Target, an endo/excinuclease amino terminal domain protein from Flavobacteriaceae: MTKWYVYIMASKFDGILYIGYTNDLDSRVLEHKHKVNPKSFSARYNCDKLVYFEELEDESLASTRERQMKKWKREWKINLIEEMNPSWTELSLNWNLDIGKSRLFRK

Starting binder, a nanobody: QVQLVESGGSLVQPGGSLRLSCAASGRTSGIAIVGWFRQAPGKEREFVAAIWWRGSKTNYADSAKGRFTLSRDNTKNTVYLQMNSLKPDDTAVYYCAALVPVGRLNSLDYESYWGQGTQVTVSS

A model of the two together, with the target as the first chain:
């Protein structure tokens, strides 16, 4: 079963925003970070930090959501980001951590 | 401010199964990762498994792989640990914990929130 995502990349805190959708978020984020397409908007404006994503049931829902979000005022996009990610953490940083060996859960 | 409550711990025979629950409340939208840990008497607390609050990523300790399965119901703000083929060595207090990011951009800085634990005992 293929999962679909709508996501937002940022150049920096409160920076330039890129909105996309994909069925392979891990690979797509790496493509943005490595600037696989150097002529793309995200590469030109260095939108290489994942600050938001959400899962959708299918491609049609993801495509529709992405188009809606692209039409939003910048303030609405920022509100969406900050609802789940108020500190603007780069959300992909922890994807490859070995949680068992990390000190993130220290108590 | 996140509160976590574990439930489902019980006494079972070797080979049995249990499902543990970790119910989150408070400011749950900011949770990034929920982990399960366990501590047996006289031993250090050890990692069991972790699930990312959004997306499909999971991470299992070697002792859990193939026997334990994480799942999530975000409409109930609850993470489940399905434990199968239980062994006496799995006897421990099981804790869930949540990480909330507080670091900006590339900073790996998190606050952690812990439950009180639930006892699992596997005995013949």
């Amino acid at each position: 079963m293929t999962k679909w995502y709508v996501y937002i990349m940022a150049s920096k805190f409160d920076g330039i925003l890129y909105i996309g959708y994909t069925n392979d978020l891990d690979s797509r984020v790496l493509e943005h970070k490595h600037k696989v397409n150097p002529k793309s908007f995200s590469a030109r404006y260095n939108c290489d930090k994942l600050v938001y994503f959400e899962e959708l049931e299918d491609e049609s829902l993801a495509s529709t959501r992405e188009r809606q979000m692209k039409k939003w005022k910048r303030e609405w996009k920022i509100n969406l980001i900050e609802e789940m990610n108020p500190s603007w953490t780069e959300l992909s940083l922890n994807w490859n951590l070995d949680i068992g060996k990390s000190r993130l859960f220290r108590k | 401010q996140v509160q976590l409550v574990e439930s489902g711990g019980s006494l079972v025979q070797p080979g049995g199964s249990l499902r543990l629950s970790c119910a989150a409340s408070g400011r749950t939208s900011g949770i990034a990762i929920v982990g399960w840990f366990r501590q047996a008497p006289g031993k250090e607390r050890e990692f069991v498994a972790a699930i990312w609050w959004r997306g499909s990523k999971t991470n299992y300790a070697d002792s859990a792989k193939g026997r334990f399965t994480l799942s999530r119901d975000n409409t109930k703000n609850t993470v489940y640990l399905q434990m199968n083929s239980l062994k006496p060595d799995d006897t421990a207090v099981y804790y869930c914990a949540a990480l909330v990011p507080v670091g900006r951009l590339n900073s790996l800085d998190y606050e952690s929130y812990w439950g009180q634990g639930t006892q699992v005992t596997v005995s013949s």

The site centers on target Asn94, Trp95, Ile99, Leu104 and Phe105, and extends to Phe13, Asp26, Phe53 and Met84. Numbering runs sequentially along each chain, without an antibody scheme. Structures and outcomes alike are computed, not measured. Each candidate changes the running best binder, initially the starting one.

Changing tryptophan 52 to phenylalanine and serine 107 to threonine would impair recognition of the target. True? Trp52, in CDR2, hydrogen-bonds to target Asn94 and rests against it, Trp95 and Ile99; Ser107, in CDR3, grazes target Thr89 and Leu93.

Prediction: True, severely, and no reliable pose emerges. Phenylalanine lacks the indole's hydrogen-bond donor, a plausible cause, though threonine may contribute.

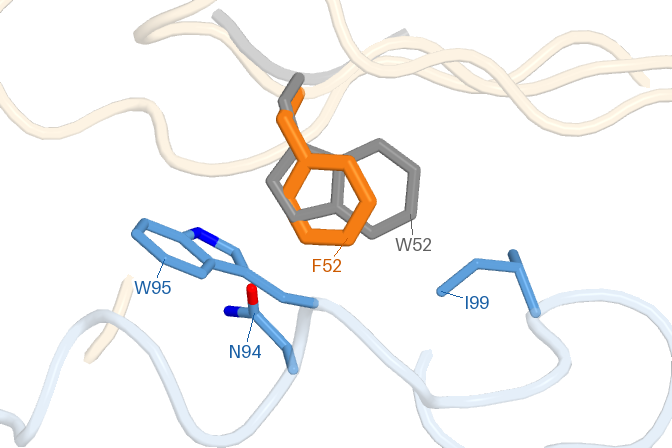
Tryptophan 52 to phenylalanine on the earlier pose, with the old side chain gray, the new orange, and target Asn94, Trp95 and Ile99 blue. Here and below, any dashes link polar atoms that lie close in one sampled model; the text follows the consensus of the predictions, so the two can differ.

Rank arginine 54 to lysine plus leucine 99 to asparagine against the running best: which binds more strongly? Arg54, in CDR2, lies against target Phe53 and Met84; Leu99, in CDR3, against target Leu104 and Phe105.

Prediction: The running best, by far. The candidate has no dependable pose, perhaps because small, polar asparagine suits those hydrophobic partners poorly.

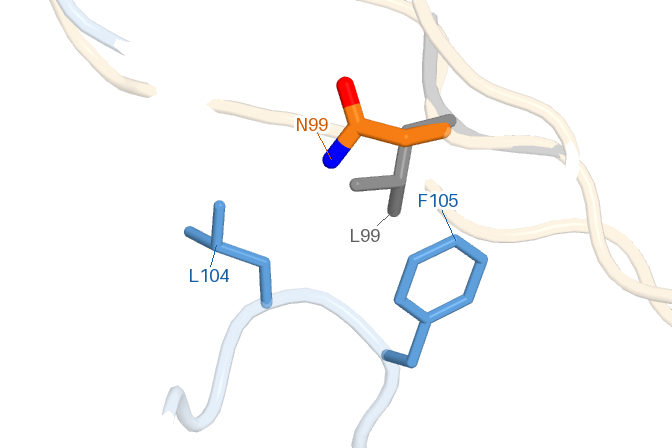
Leucine 99 to asparagine on the earlier pose, near target Leu104 and Phe105.

Does valine 34 to phenylalanine with leucine 99 to phenylalanine enhance binding? Val34, in CDR1, brushes target Phe105, which Leu99 contacts along with target Leu104.

Prediction: No, binding drops sharply, leaving the pose uncertain. Position 34 usually faces a nanobody's core, where a ring might not fit, but neither substitution is isolated.

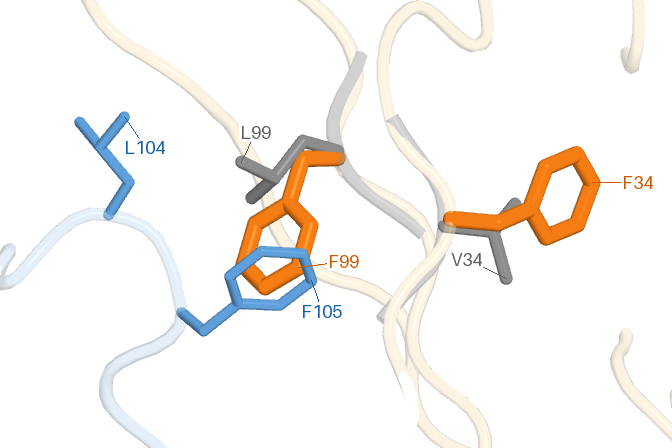
Valine 34 and leucine 99 to phenylalanine on the earlier pose, near target Leu104 and Phe105.

With arginine 54 to phenylalanine, beside target Phe53 and Met84, does the binder become less sticky?

Prediction: Yes, much less, with no trustworthy pose. Despite its hydrophobic neighbors, this position may need a flexible, positively charged chain.

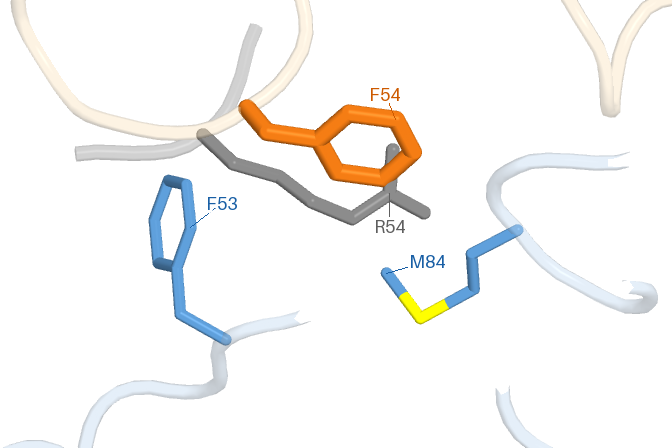
Arginine 54 to phenylalanine, with target Phe53 and Met84.

What's the verdict on alanine 98 to glycine with tyrosine 110 to histidine, both in CDR3? Ala98 skims target Phe105; Tyr110 hydrogen-bonds to target Asn94 and contacts Leu104.

Prediction: Unfavorable, with weaker binding. Both positions keep their contacts and binder Leu108 gains target Asn94, so contacts don't explain the decline. Glycine might loosen the loop.

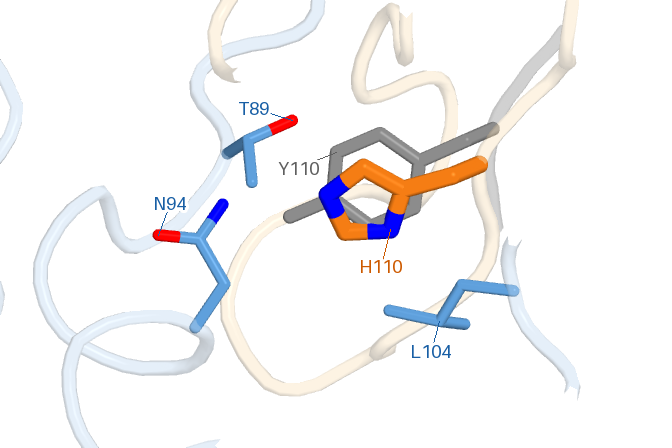
Tyrosine 110 to histidine, with target Thr89, Asn94 and Leu104.

Changing arginine 104 to glycine would impair recognition. True? This CDR3 arginine leans on target Phe13.

Prediction: True, and greatly; no convincing pose remains. Glycine removes that contact surface and may slacken a loop whose neighboring residues bond to the target through their backbone.

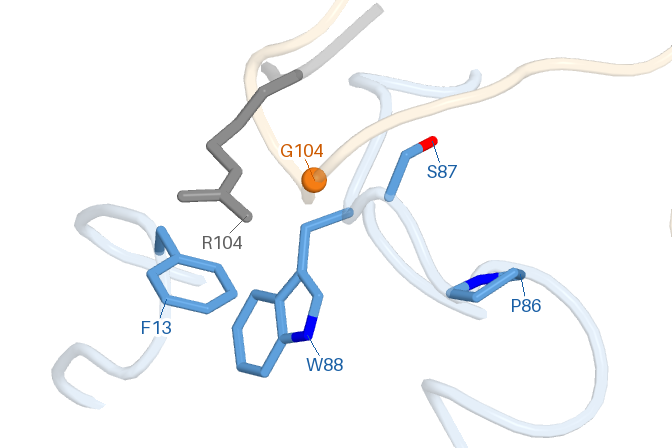
Arginine 104 to glycine on the earlier pose, near target Phe13, Pro86, Ser87 and Trp88.

Which binds more strongly, the running best or asparagine 106 to threonine? Asn106, in CDR3, only grazes target Lys49, Glu90 and Leu93.

Prediction: The running best, by a wide margin; the candidate's placement is unresolved. Such light contacts hardly account for this, though branched threonine could distort the loop.

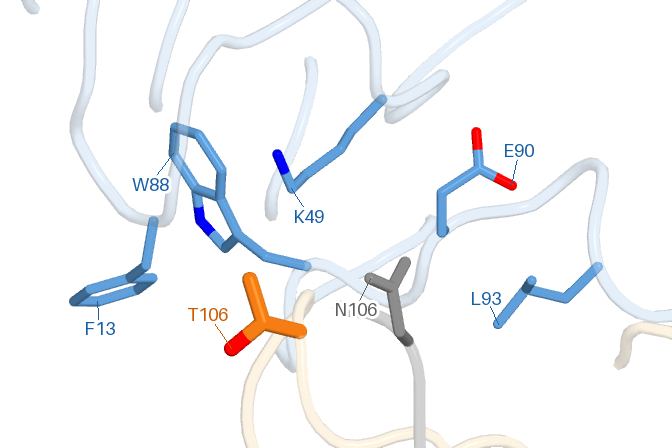
Asparagine 106 to threonine on the earlier pose, near target Lys49, Glu90 and Leu93.

Does tryptophan 52 to glutamate with alanine 98 to leucine enhance binding? Trp52 engages target Asn94, Trp95 and Ile99; Ala98 brushes target Phe105.

Prediction: No, it greatly reduces binding, and no reliable pose appears. Glutamate puts charge on a largely nonpolar patch, while leucine may crowd the base of CDR3.

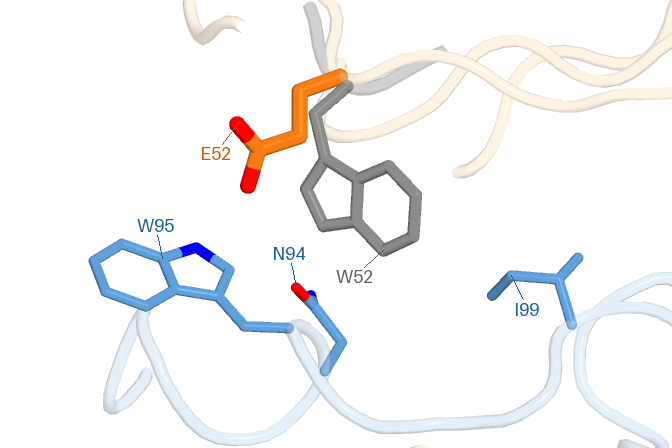
Tryptophan 52 to glutamate on the earlier pose, near target Asn94, Trp95 and Ile99.

Does arginine 54 to histidine, against target Phe53 and Met84, make the binder less sticky?

Prediction: Yes, less sticky. Histidine still touches both, so the loss may reflect its shorter reach or largely neutral ring.

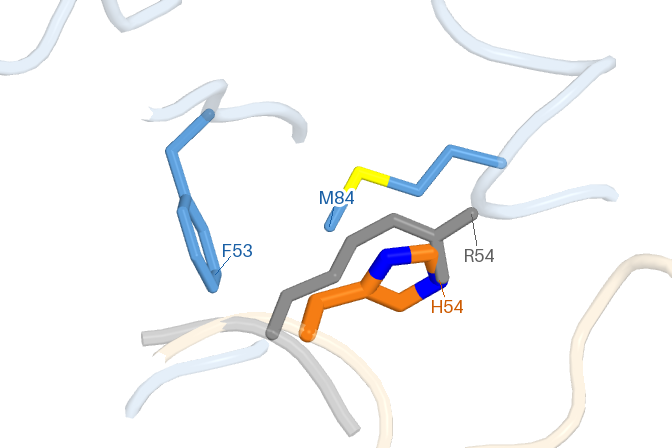
Arginine 54 to histidine, with target Phe53 and Met84.

What's the verdict on lysine 57 to valine with arginine 104 to tyrosine? Lys57, in CDR2, forms a salt bridge with target Asp26 and lies along Trp95; Arg104 meets target Phe13.

Prediction: Strongly unfavorable, without a credible pose. Valine cannot form the salt bridge and tyrosine removes another positive charge; either could be responsible.

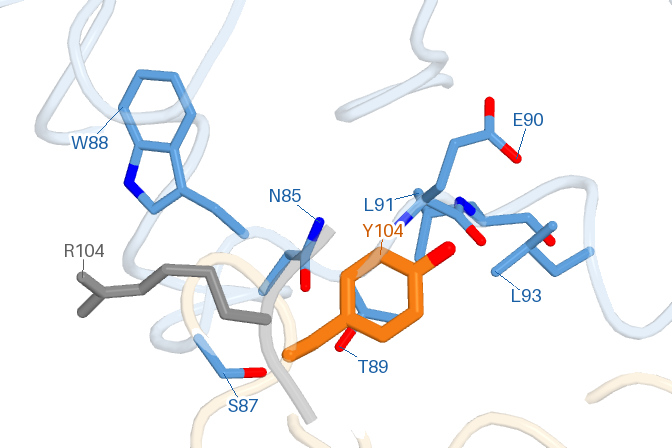
Arginine 104 to tyrosine on the earlier pose, near target Ser87, Trp88, Thr89 and Glu90.

Changing tryptophan 52 to methionine, at its contact with target Asn94, Trp95 and Ile99, would impair recognition. True?

Prediction: True, drastically, with the pose left in doubt. This lone substitution suggests that hydrophobicity is insufficient without the broad, hydrogen-bonding indole.

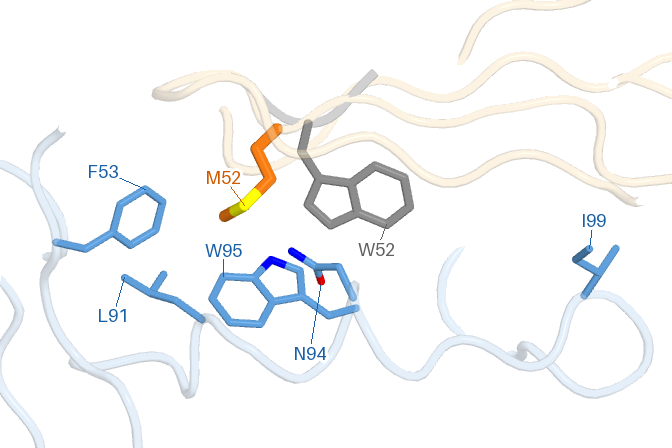
Tryptophan 52 to methionine, with target Asn94, Trp95 and Ile99.

Rank arginine 54 to lysine plus leucine 99 to tyrosine against the running best: which binds more strongly? Arg54 touches target Phe53 and Met84; Leu99 touches target Leu104 and Phe105.

Prediction: The candidate appears stronger, and both substitutions carry forward. Lys54 contacts target Phe53 and hydrogen-bonds to its backbone; Tyr99 does likewise with target Phe105, displacing no single partner clearly, though binder Phe37, Ala97 and Trp114 lose touch with it. Binder Gly55 and Val102 gain backbone hydrogen bonds to target Glu55 and Ser87, respectively, and binder Leu108 reaches target Leu104.

Lys54 also appears in the much weaker Asn99 candidate, so position 99 matters, probably through tyrosine's ring and hydroxyl. Lysine's own contribution is unknown.

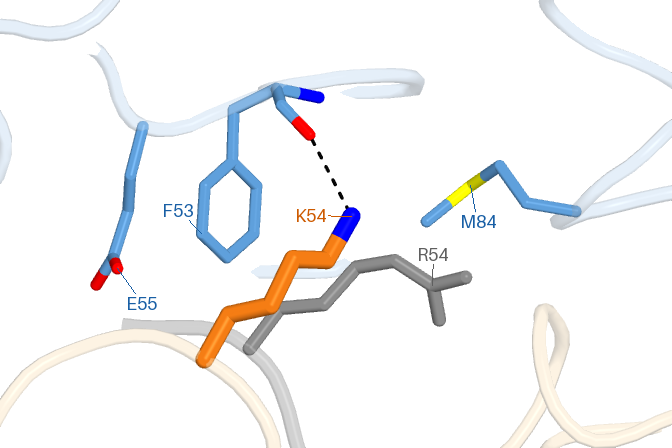
Arginine 54 to lysine, with target Phe53, Glu55 and Met84.

Does glycine 30 to tyrosine enhance binding? Gly30, in CDR1, just reaches target Met84.

Prediction: No, binding falls steeply and no dependable pose is found. The ring is probably too large for the gap.

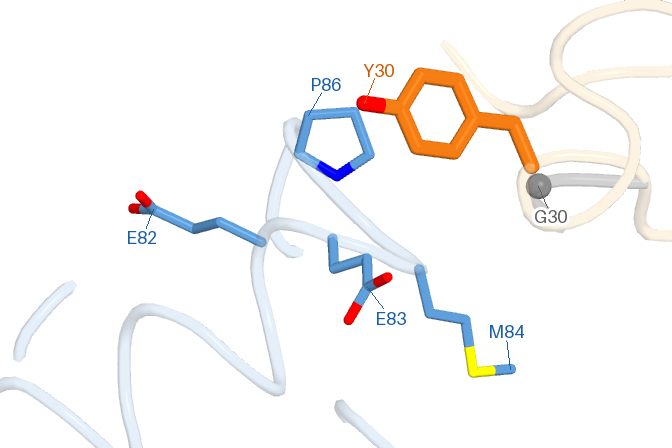
Glycine 30 to tyrosine, with target Glu82, Glu83, Met84 and Pro86.

With glycine 30 to valine, at that same light contact with target Met84, does the binder become less sticky?

Prediction: No, it becomes stickier, and Val30 joins the running best. It nestles against target Met84 and Pro86, apparently filling a small hydrophobic gap. Binder Arg27 now hydrogen-bonds to the backbone of target Glu82 and Lys54 reaches target Met84, while the recent bonds from binder Gly55 and Val102 disappear.

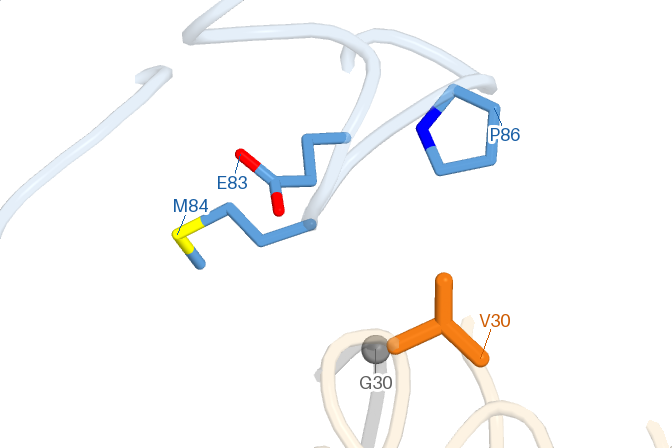
Glycine 30 to valine, with target Glu83, Met84 and Pro86.

What's the verdict on tryptophan 52 to lysine with lysine 54 to arginine? Trp52 engages target Asn94, Trp95 and Ile99; Lys54 contacts target Phe53 and Met84.

Prediction: Unfavorable, with much weaker binding and no settled pose. Arginine is tolerated at 54 in the starting binder, making the lost tryptophan the likelier cause.

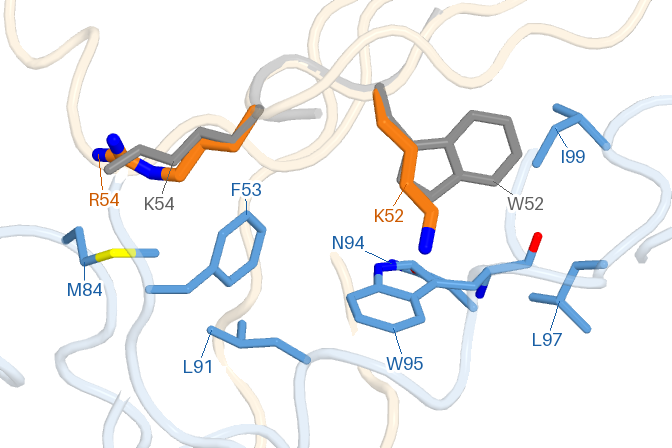
Tryptophan 52 to lysine and lysine 54 to arginine on the earlier pose, near target Phe53, Met84, Asn94, Trp95 and Ile99.

Changing glycine 55 to arginine and proline 101 to alanine would impair recognition. True? Gly55, in CDR2, skims target Phe53; Pro101, in CDR3, rests on target Thr89.

Prediction: True, heavily, with no reliable pose. Glycine and proline both shape loops, so either replacement might disturb the fit.

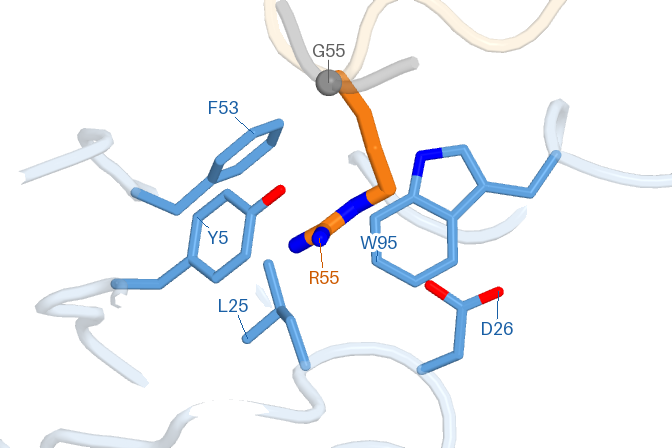
Glycine 55 to arginine on the earlier pose, near target Asp26, Phe53 and Trp95.

The best design overall combines glycine 30 to valine, arginine 54 to lysine and leucine 99 to tyrosine. It has a confidently modelled interface and is predicted to bind far better than the start.

Final binder: QVQLVESGGSLVQPGGSLRLSCAASGRTSVIAIVGWFRQAPGKEREFVAAIWWKGSKTNYADSAKGRFTLSRDNTKNTVYLQMNSLKPDDTAVYYCAAYVPVGRLNSLDYESYWGQGTQVTVSS

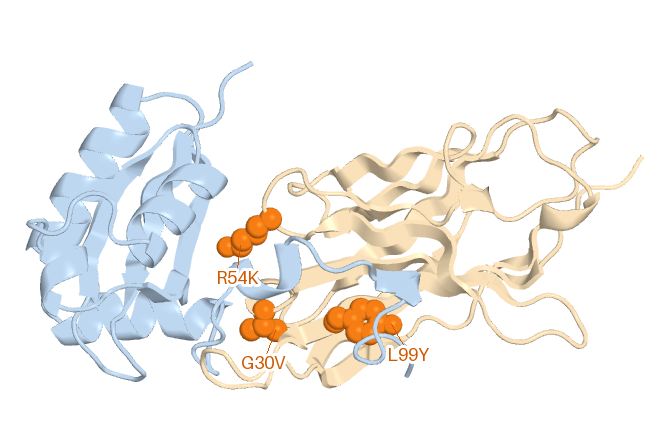
The final complex, with the target pale blue, the binder pale orange and the changed side chains as orange spheres.

Against this target, the predictions favor tryptophan at binder position 52 for target Asn94, Trp95 and Ile99, and tyrosine at 99 for target Phe105 and its backbone. They favor compact, hydrophobic valine at 30 for target Met84 and Pro86, and a long, positive side chain at 54 beside target Phe53. They also support keeping binder Arg104 on target Phe13, and Asn106 in the same loop. Binder Lys57 at target Asp26 and Tyr110 at target Asn94 look worth keeping too, though both are changed only in pairs. They disfavor replacing binder Trp52, putting rings at 30 or 54, and making changes likely to reshape CDR3, even where contacts look slight.